# A nanobody against an acidic, partly hydrophobic site on a DUF1653 protein

Carboxylates are costly to bury without a partner, whereas hydrocarbon side chains favor being covered. A binder had to reconcile these demands at this site on a DUF1653 domain-containing protein from a Chlamydiota bacterium, where the two lay side by side.

Target sequence: MEALETDIPIGAIYRHYKGKEYKVLTVGRHSEDLTPYVVYQGLYYCESFGNYPIWVRPLELFLSSVVIDGQEVARFTLTHPPSSANE

Starting nanobody: QVQLVESGGGLAKPGGSLRLSCVATGTLLSLYNMGWYRQAPGKDRELVAEIIVKDVTNYADSVKGRFTISRDDAKNAVYLQMSDLKSEDTAVYYCNIFRYGVRYGVRVVTRYWGQGTRVTVSS

Predicted structure:
């Protein structure tokens, strides 16, 4: 079976197009249908869901685009790559 | 080599129906998001319908309730069933497949287009 590979950087920080930042914690697969999901953490305080809330969504949707003012932009944009172990 | 071949276009009367087909070779459609776009004379290409994230469908407002996108993984094909056709549906229709990825930390989009099939709706 041929599967799509992606090297999403674990530990990287992404900015959502609405402005908040998130850290990628890990990638897993839904156990029943094998769809890859990204687990990521909001880098913000939140009364509704607790501070630094943890979110899950399909990897393909995390990497998708949205249209803002007629322009296609990434839903999440990489802002900080993960630190190397010696840095 | 990935190729997408559309068929099923042609002339229809208002209120009529057509079914567009798109067959892929050189890859498996199940690895991709897929969709139909159209371009009318003098207009920009626009999304008509898509299947993303395995089975989520989205439609342009102008075609909701009239058009249905579907896929057949066994035939490696995606379809657009068009019903209640209107003159404003006249366009060249393009099959498209795409997927998002990350390579060396950079978000990338892999996208392929068919050559298009013409649909003309006239009284």
């Amino acid at each position: 079976m041929e599967a799509l590979e992606t090297d999403i950087p674990i530990g990287a920080i992404y900015r959502h197009y609405k402005g908040k930042e998130y850290k990628v914690l890990t990638v897993g697969r839904h156990s029943e249908d094998l769809t890859p999901y990204v687990v990521y953490q909001g880098l913000y305080y939140c009364e509704s869901f607790g501070n630094y809330p943890i979110w899950v969504r399909p990897l393909e949707l995390f990497l998708s685009s949205v249209v803002i003012d007629g322009q296609e932009v990434a839903r999440f944009t990489l802002t900080h790559p993960p630190s190397s172990a010696n840095e | 080599q990935v190729q997408l071949v559309e068929s099923g276009g042609g002339l229809a009367k208002p209120g009529g129906s057509l079914r567009l087909s798109c067959v892929a070779t050189g890859t498996l459609l199940s690895l991709y998001n897929m969709g139909w776009y159209r371009q009318a004379p003098g207009k920009d290409r626009e999304l008509v319908a898509e299947i993303i994230v395995k089975d989520v469908t989205n439609y342009a407002d102008s075609v909701k309730g009239r058009f249905t996108i579907s896929r057949d993984d066994a035939k490696n094909a995606v379809y657009l069933q068009m019903s209640d056709l209107k003159s404003e549906d006249t366009a060249v229709y393009y099959c498209n497949i795409f997927r998002y990825g990350v390579r060396y930390g950079v978000r990338v989009v892999t996208r392929y287009w068919g050559q298009g099939t013409r649909v003309t709706v006239s009284s």

Every structure and binding effect described here was a computed estimate, never a measurement. Residues are numbered sequentially rather than by an antibody scheme, and all edits were to the nanobody.

## The CDR3 loop

The starting design had no reliable pose, so the contacts of V102 and R107 were unknown when V102G and R107K were tried. The variant came out behind in the prediction. It also lacked a reliable pose, leaving no contacts to explain why.

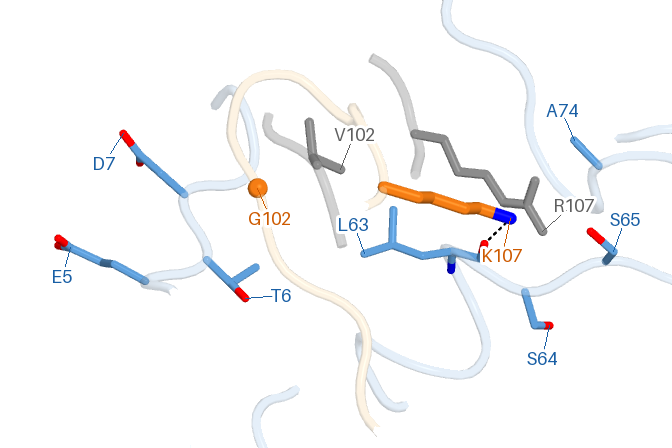
V102G and R107K near target E5, D7, L63 and S65, with old side chains gray, new ones orange and target residues blue. These views use one predicted model apiece and draw its polar contacts as dashes; the discussion ignores those that don't recur across predictions.

F98R replaced an aromatic residue, likewise without known partners, at the base of CDR3. The predicted effect was positive, and the variant became the current lead. R98 made no lasting target contact, so any benefit was presumably indirect, through loop shape or attraction to the acidic surface.

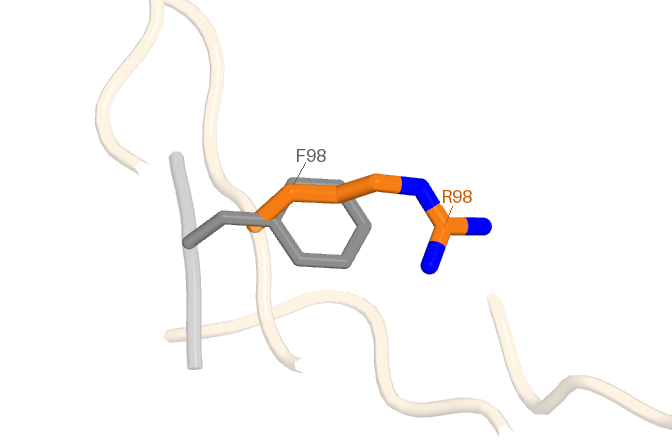
F98R, with no target residue near enough to draw.

R99M and R103Y removed two arginines: R99 had rested on target L4, and R103 had formed a salt bridge with target E5. This variant underperformed badly in silico and had no dependable pose. Losing two positive charges beside an acidic segment was a plausible cause.

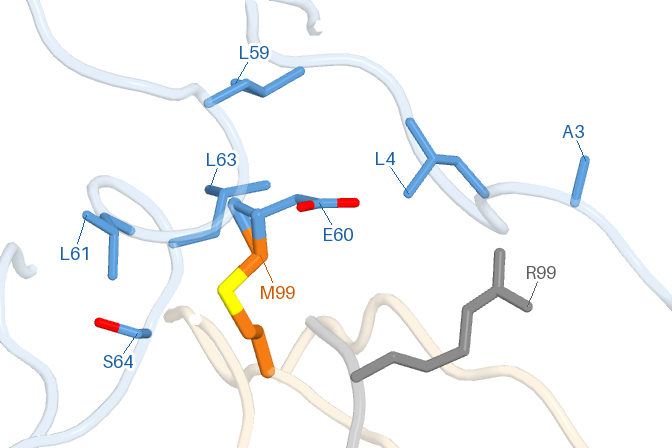
R99M with target A3, L4, E60 and L63.

## Where the loops met the target helix

L31F and Y100P came next. L31, in CDR1, had only grazed target E2, while Y100 had lain against target E60, L63 and S64 and hydrogen-bonded to E60 through its backbone. The predicted effect was strongly negative, with no clear pose. Proline lacks both the broad ring and a backbone NH, which made it the likelier culprit.

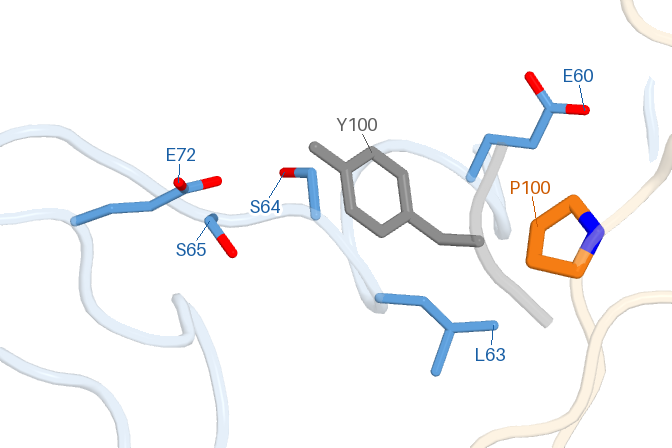
Y100P with target E60, L63 and S64.

N33E, K54N and R99E touched all three loops. N33 had hydrogen-bonded to target E60, K54 had paired with target D33 and leaned on T35, and R99 had covered target L4. The variant fell far behind in the prediction and could not be placed reliably. Trading two positive charges for two negative ones probably repelled the target.

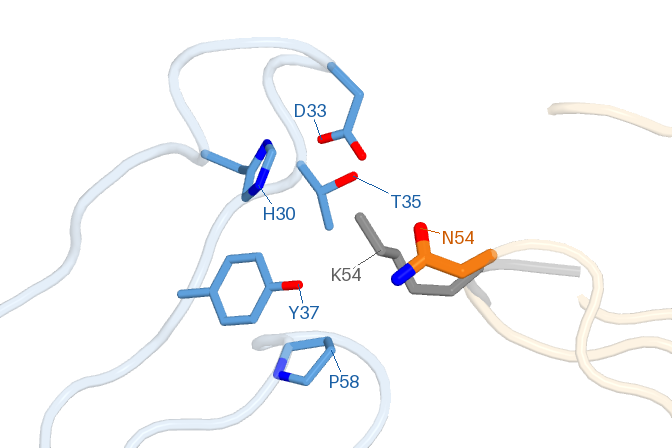
K54N, overlaid on the earlier design's pose, with target D33, T35 and Y37.

N33D and Y100D altered two hydrogen-bond partners of target E60. The predicted effect was again strongly negative. No credible pose remained, perhaps because both new carboxylates would have faced that glutamate.

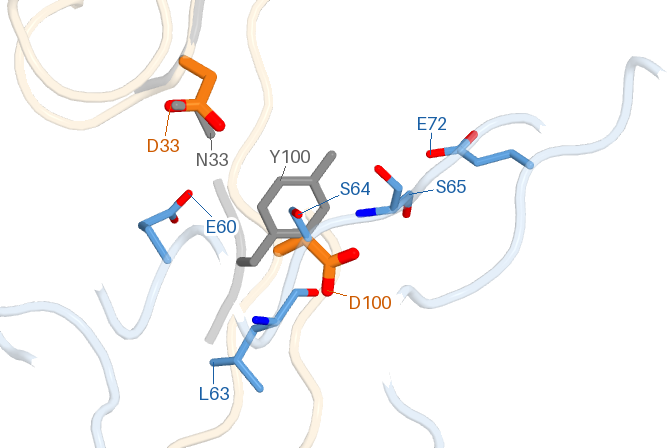
N33D and Y100D, overlaid on the earlier design's pose, with target E60, L63 and S64.

## The arginines and neighboring loop positions

R103N and R107F were combined. R103 had paired with target E5, while R107 had hydrogen-bonded to target S65 and the L63 backbone and rested on A74. In silico, the variant underperformed by a wide margin, without a settled pose. Phenylalanine has no side-chain donors to replace those of R107, although the charge lost at 103 may also have mattered.

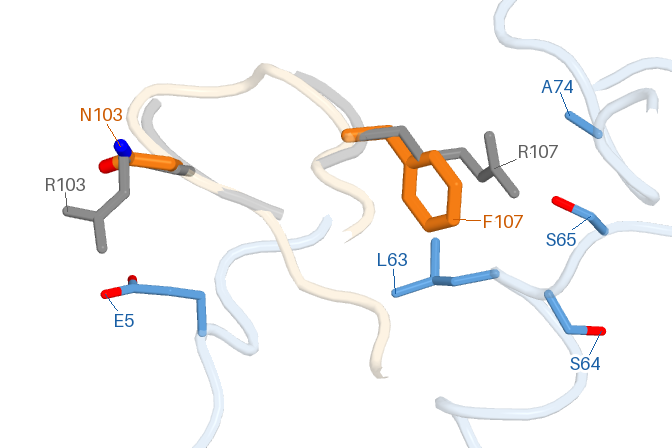
R103N and R107F, overlaid on the earlier design's pose, with target E5, L63, S65 and A74.

L28I changed a CDR1 residue that had no persistent target contact. The predicted effect was essentially neutral, and the current lead stayed. I28 also made no steady contact, consistent with a mild swap outside the interface.

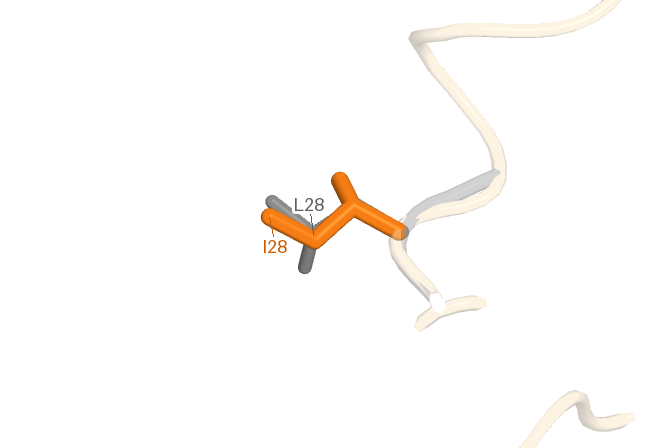
L28I, with no target residue within drawing range.

R99Y, V102I and R103Q reworked CDR3. R99 had touched target L4, and R103 target E5. V102 had nestled against target D7, I8 and L63, with a backbone-to-backbone hydrogen bond to E5. The variant came out behind in the prediction. Y99 lay against target M1 and E60, I102 kept the packing but lost the hydrogen bond, and Q103 merely brushed target D7. Binder V53 also left target E60. The new packing apparently did not repay the lost polar contacts.

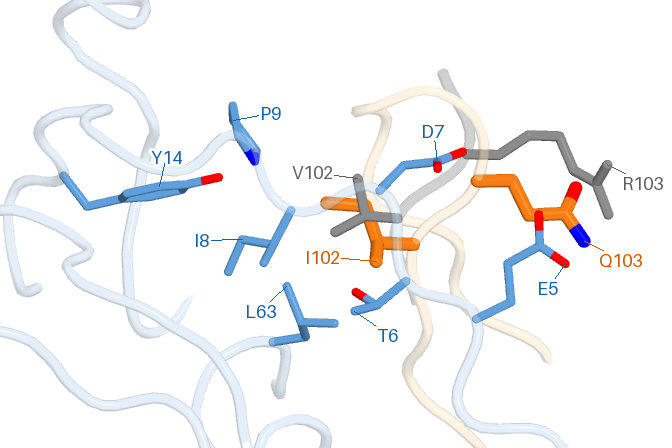
V102I and R103Q with target E5, D7, I8 and L63.

## CDR1, CDR2 and the target's N-terminus

L31R and I52L changed residues that had only skimmed target E2 and L61, respectively. This variant outperformed the current lead in silico and replaced it. R31 lay against target M1, and L52 packed on target L61. In the framework, Y37 gained a hydrogen bond and packing with target E72, and L47 reached target V67, while binder V53 left target P58 and E60. The nanobody seemed to have reseated itself, though neither edit could be credited alone.

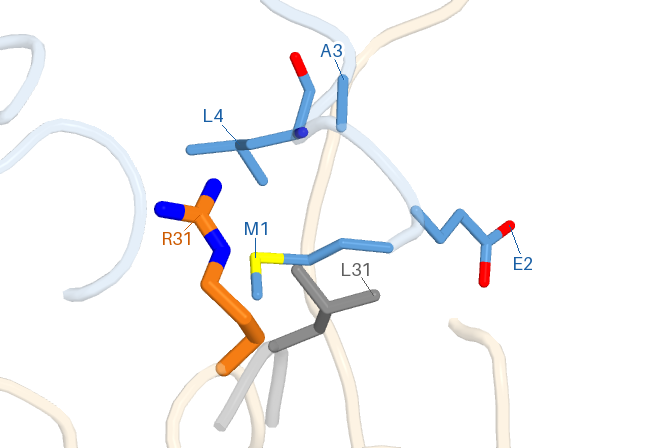
L31R with target M1, E2, A3 and L4.

K54N, R99K and V108L followed. K54 had paired with target D33, and V108 had grazed target E5. R99 by then formed a salt bridge with target E2, hydrogen-bonded to the E2 and A3 backbone and covered L4. The predicted effect was strongly negative. N54 touched target L61 instead, K99 made only glancing contacts, and L108 made no steady ones. Despite two packing gains elsewhere, the N33 hydrogen bond and the framework packing disappeared. Charge alone seemed insufficient at 99, although losing the K54 salt bridge confounded the comparison.

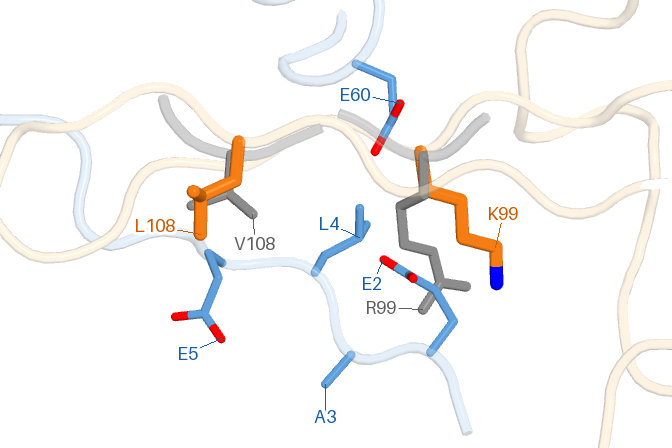
R99K and V108L with target E2, L4, E5 and E60.

Y32N and V56I replaced a hydrogen-bond partner of target E2 and a residue lightly touching target L61. The variant finished far behind in the prediction, with no trustworthy pose. The shorter asparagine may have failed to reach E2, or isoleucine may have crowded L61.

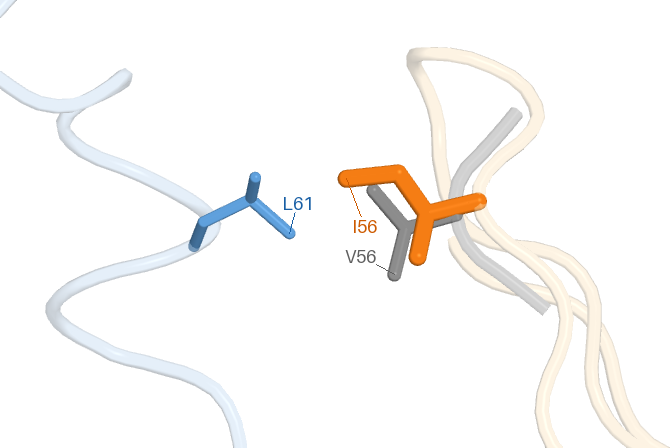
V56I, overlaid on the earlier design's pose, with target L61.

## CDR3 and the surface around target L63

Y104N and R107L altered two polar contacts. The Y104 backbone had bonded to target D7, and R107 to target S65 and the L63 backbone. The predicted effect was heavily negative, and no firm pose emerged. A backbone bond can survive substitution, so suspicion fell mainly on the missing arginine.

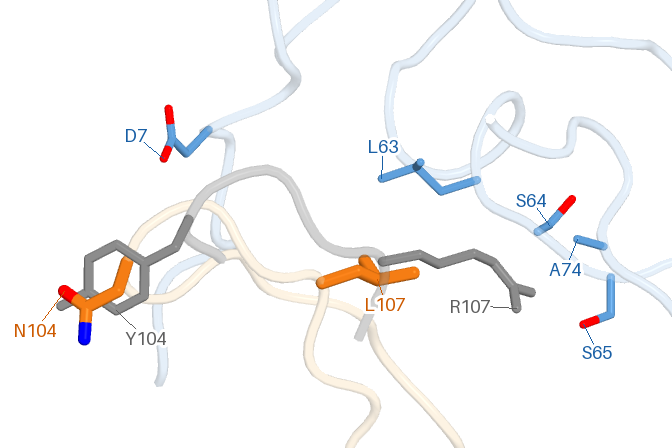
Y104N and R107L, overlaid on the earlier design's pose, with target D7, L63 and S65.

V53T, Y100F and V102L were conservative edits. V53 had touched target L61, Y100 had engaged target E60, L63 and S64, and V102 had packed beside target I8 and L63, sharing backbone hydrogen bonds with E5 and D7. The variant underperformed severely in silico. T53 touched target E60 and L61, but F100 lost E60, and L102 kept packing without its backbone bonds. The binder's G105 backbone gained a bond to target Y14, while R31, N33 and framework Y37 each lost a contact. Small changes in shape had probably shifted the hydrogen-bond network.

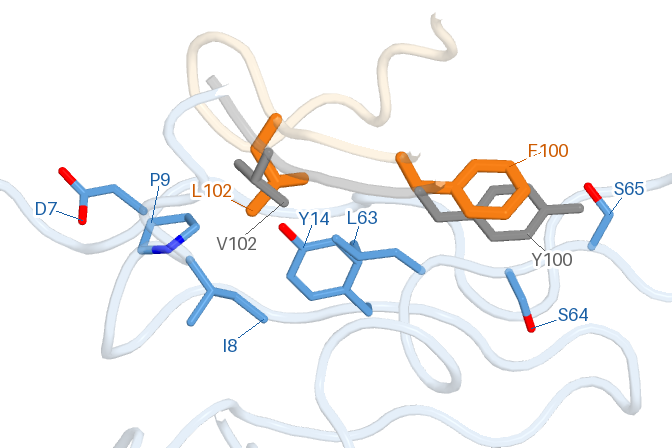
Y100F and V102L with target D7, I8, L63 and S64.

V53I and Y100D revisited the contacts with target L61 and E60, respectively. This variant trailed far behind in the prediction and lacked a convincing pose. Both variants carrying D100 had now fared badly, suggesting repulsion from E60 or lost cover over L63.

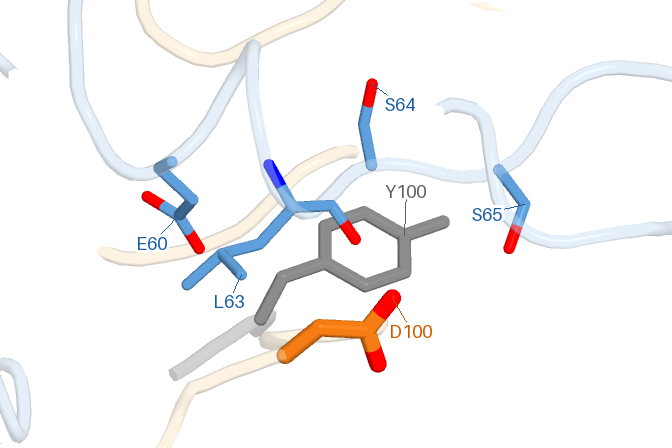
Y100D, overlaid on the earlier design's pose, with target E60, L63 and S64.

## The CDR3 tip

G101T and Y104G moved a glycine within the loop. G101 had brushed target L4, E5 and L63, and Y104 had bonded to target D7 through its backbone. The predicted effect was positive, making this the current lead. G104 kept that bond and T101 only grazed L63, while R31 and R99 lost their packing on target M1 and L4. The contacts did not explain the gain, which might have reflected a more comfortable loop conformation.

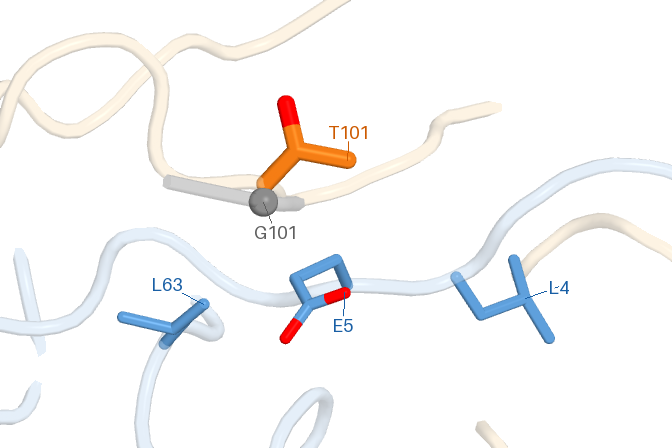
G101T with target L4, E5 and L63.

T57E, G105L and V106E were then tried together. T57, in CDR2, and V106 had no lasting target contacts, while G105 had skimmed target D7, P9 and L78. The variant came out ahead in the prediction and was kept. L105 packed against target P9, L78 and P81, although the bond from G104 to target D7 was lost. Neither glutamate engaged the target steadily, so covering this hydrophobic patch was the likeliest, though unisolated, source of the gain.

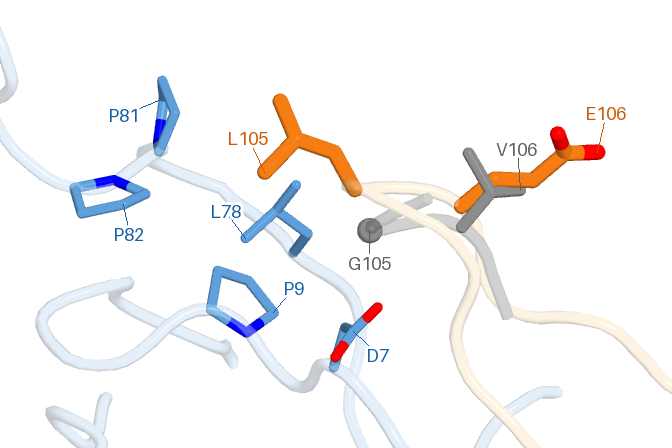
G105L and V106E with target D7, P9, L78, P81 and P82.

## The assembled interface

The best design carried L31R, I52L, T57E, F98R, G101T, Y104G, G105L and V106E. It far outperformed the start in silico and had a confidently predicted interface.

Final nanobody: QVQLVESGGGLAKPGGSLRLSCVATGTLLSRYNMGWYRQAPGKDRELVAEILVKDVENYADSVKGRFTISRDDAKNAVYLQMSDLKSEDTAVYYCNIRRYTVRGLERVVTRYWGQGTRVTVSS

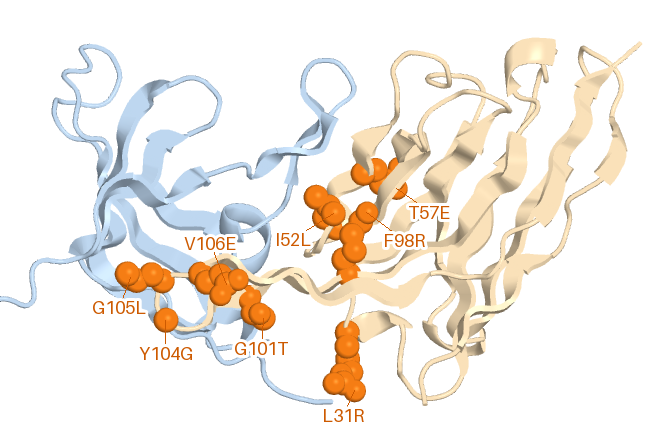
The final complex, with the target pale blue, the nanobody pale orange and side chains differing from the start as orange spheres.

The predictions favored positive charges facing the target's acids: binder R31, K54 and R111 formed salt bridges with target E2, D33 and E72. Binder N33 and the Y100 backbone hydrogen-bonded to target E60, and framework Y37 to target E72. Arginine was favored at 107, beside target S65 and the L63 backbone, at 99, over target L4, and at 98, despite the absence of a steady contact there.

Hydrophobic cover came from binder L52, V53 and V56 on target L61, L47 on target V67, Y100 and V102 around target L63, and L105 on target P9, L78 and P81.

The predictions argued against acids at binder positions 33, 99 and 100, against removing the charge at 54, 103 or 107, and against even mild swaps at 100 and 102. Because those edits came in combinations, each warning remained an inference. New acids appeared tolerable where they made no steady contact with the target.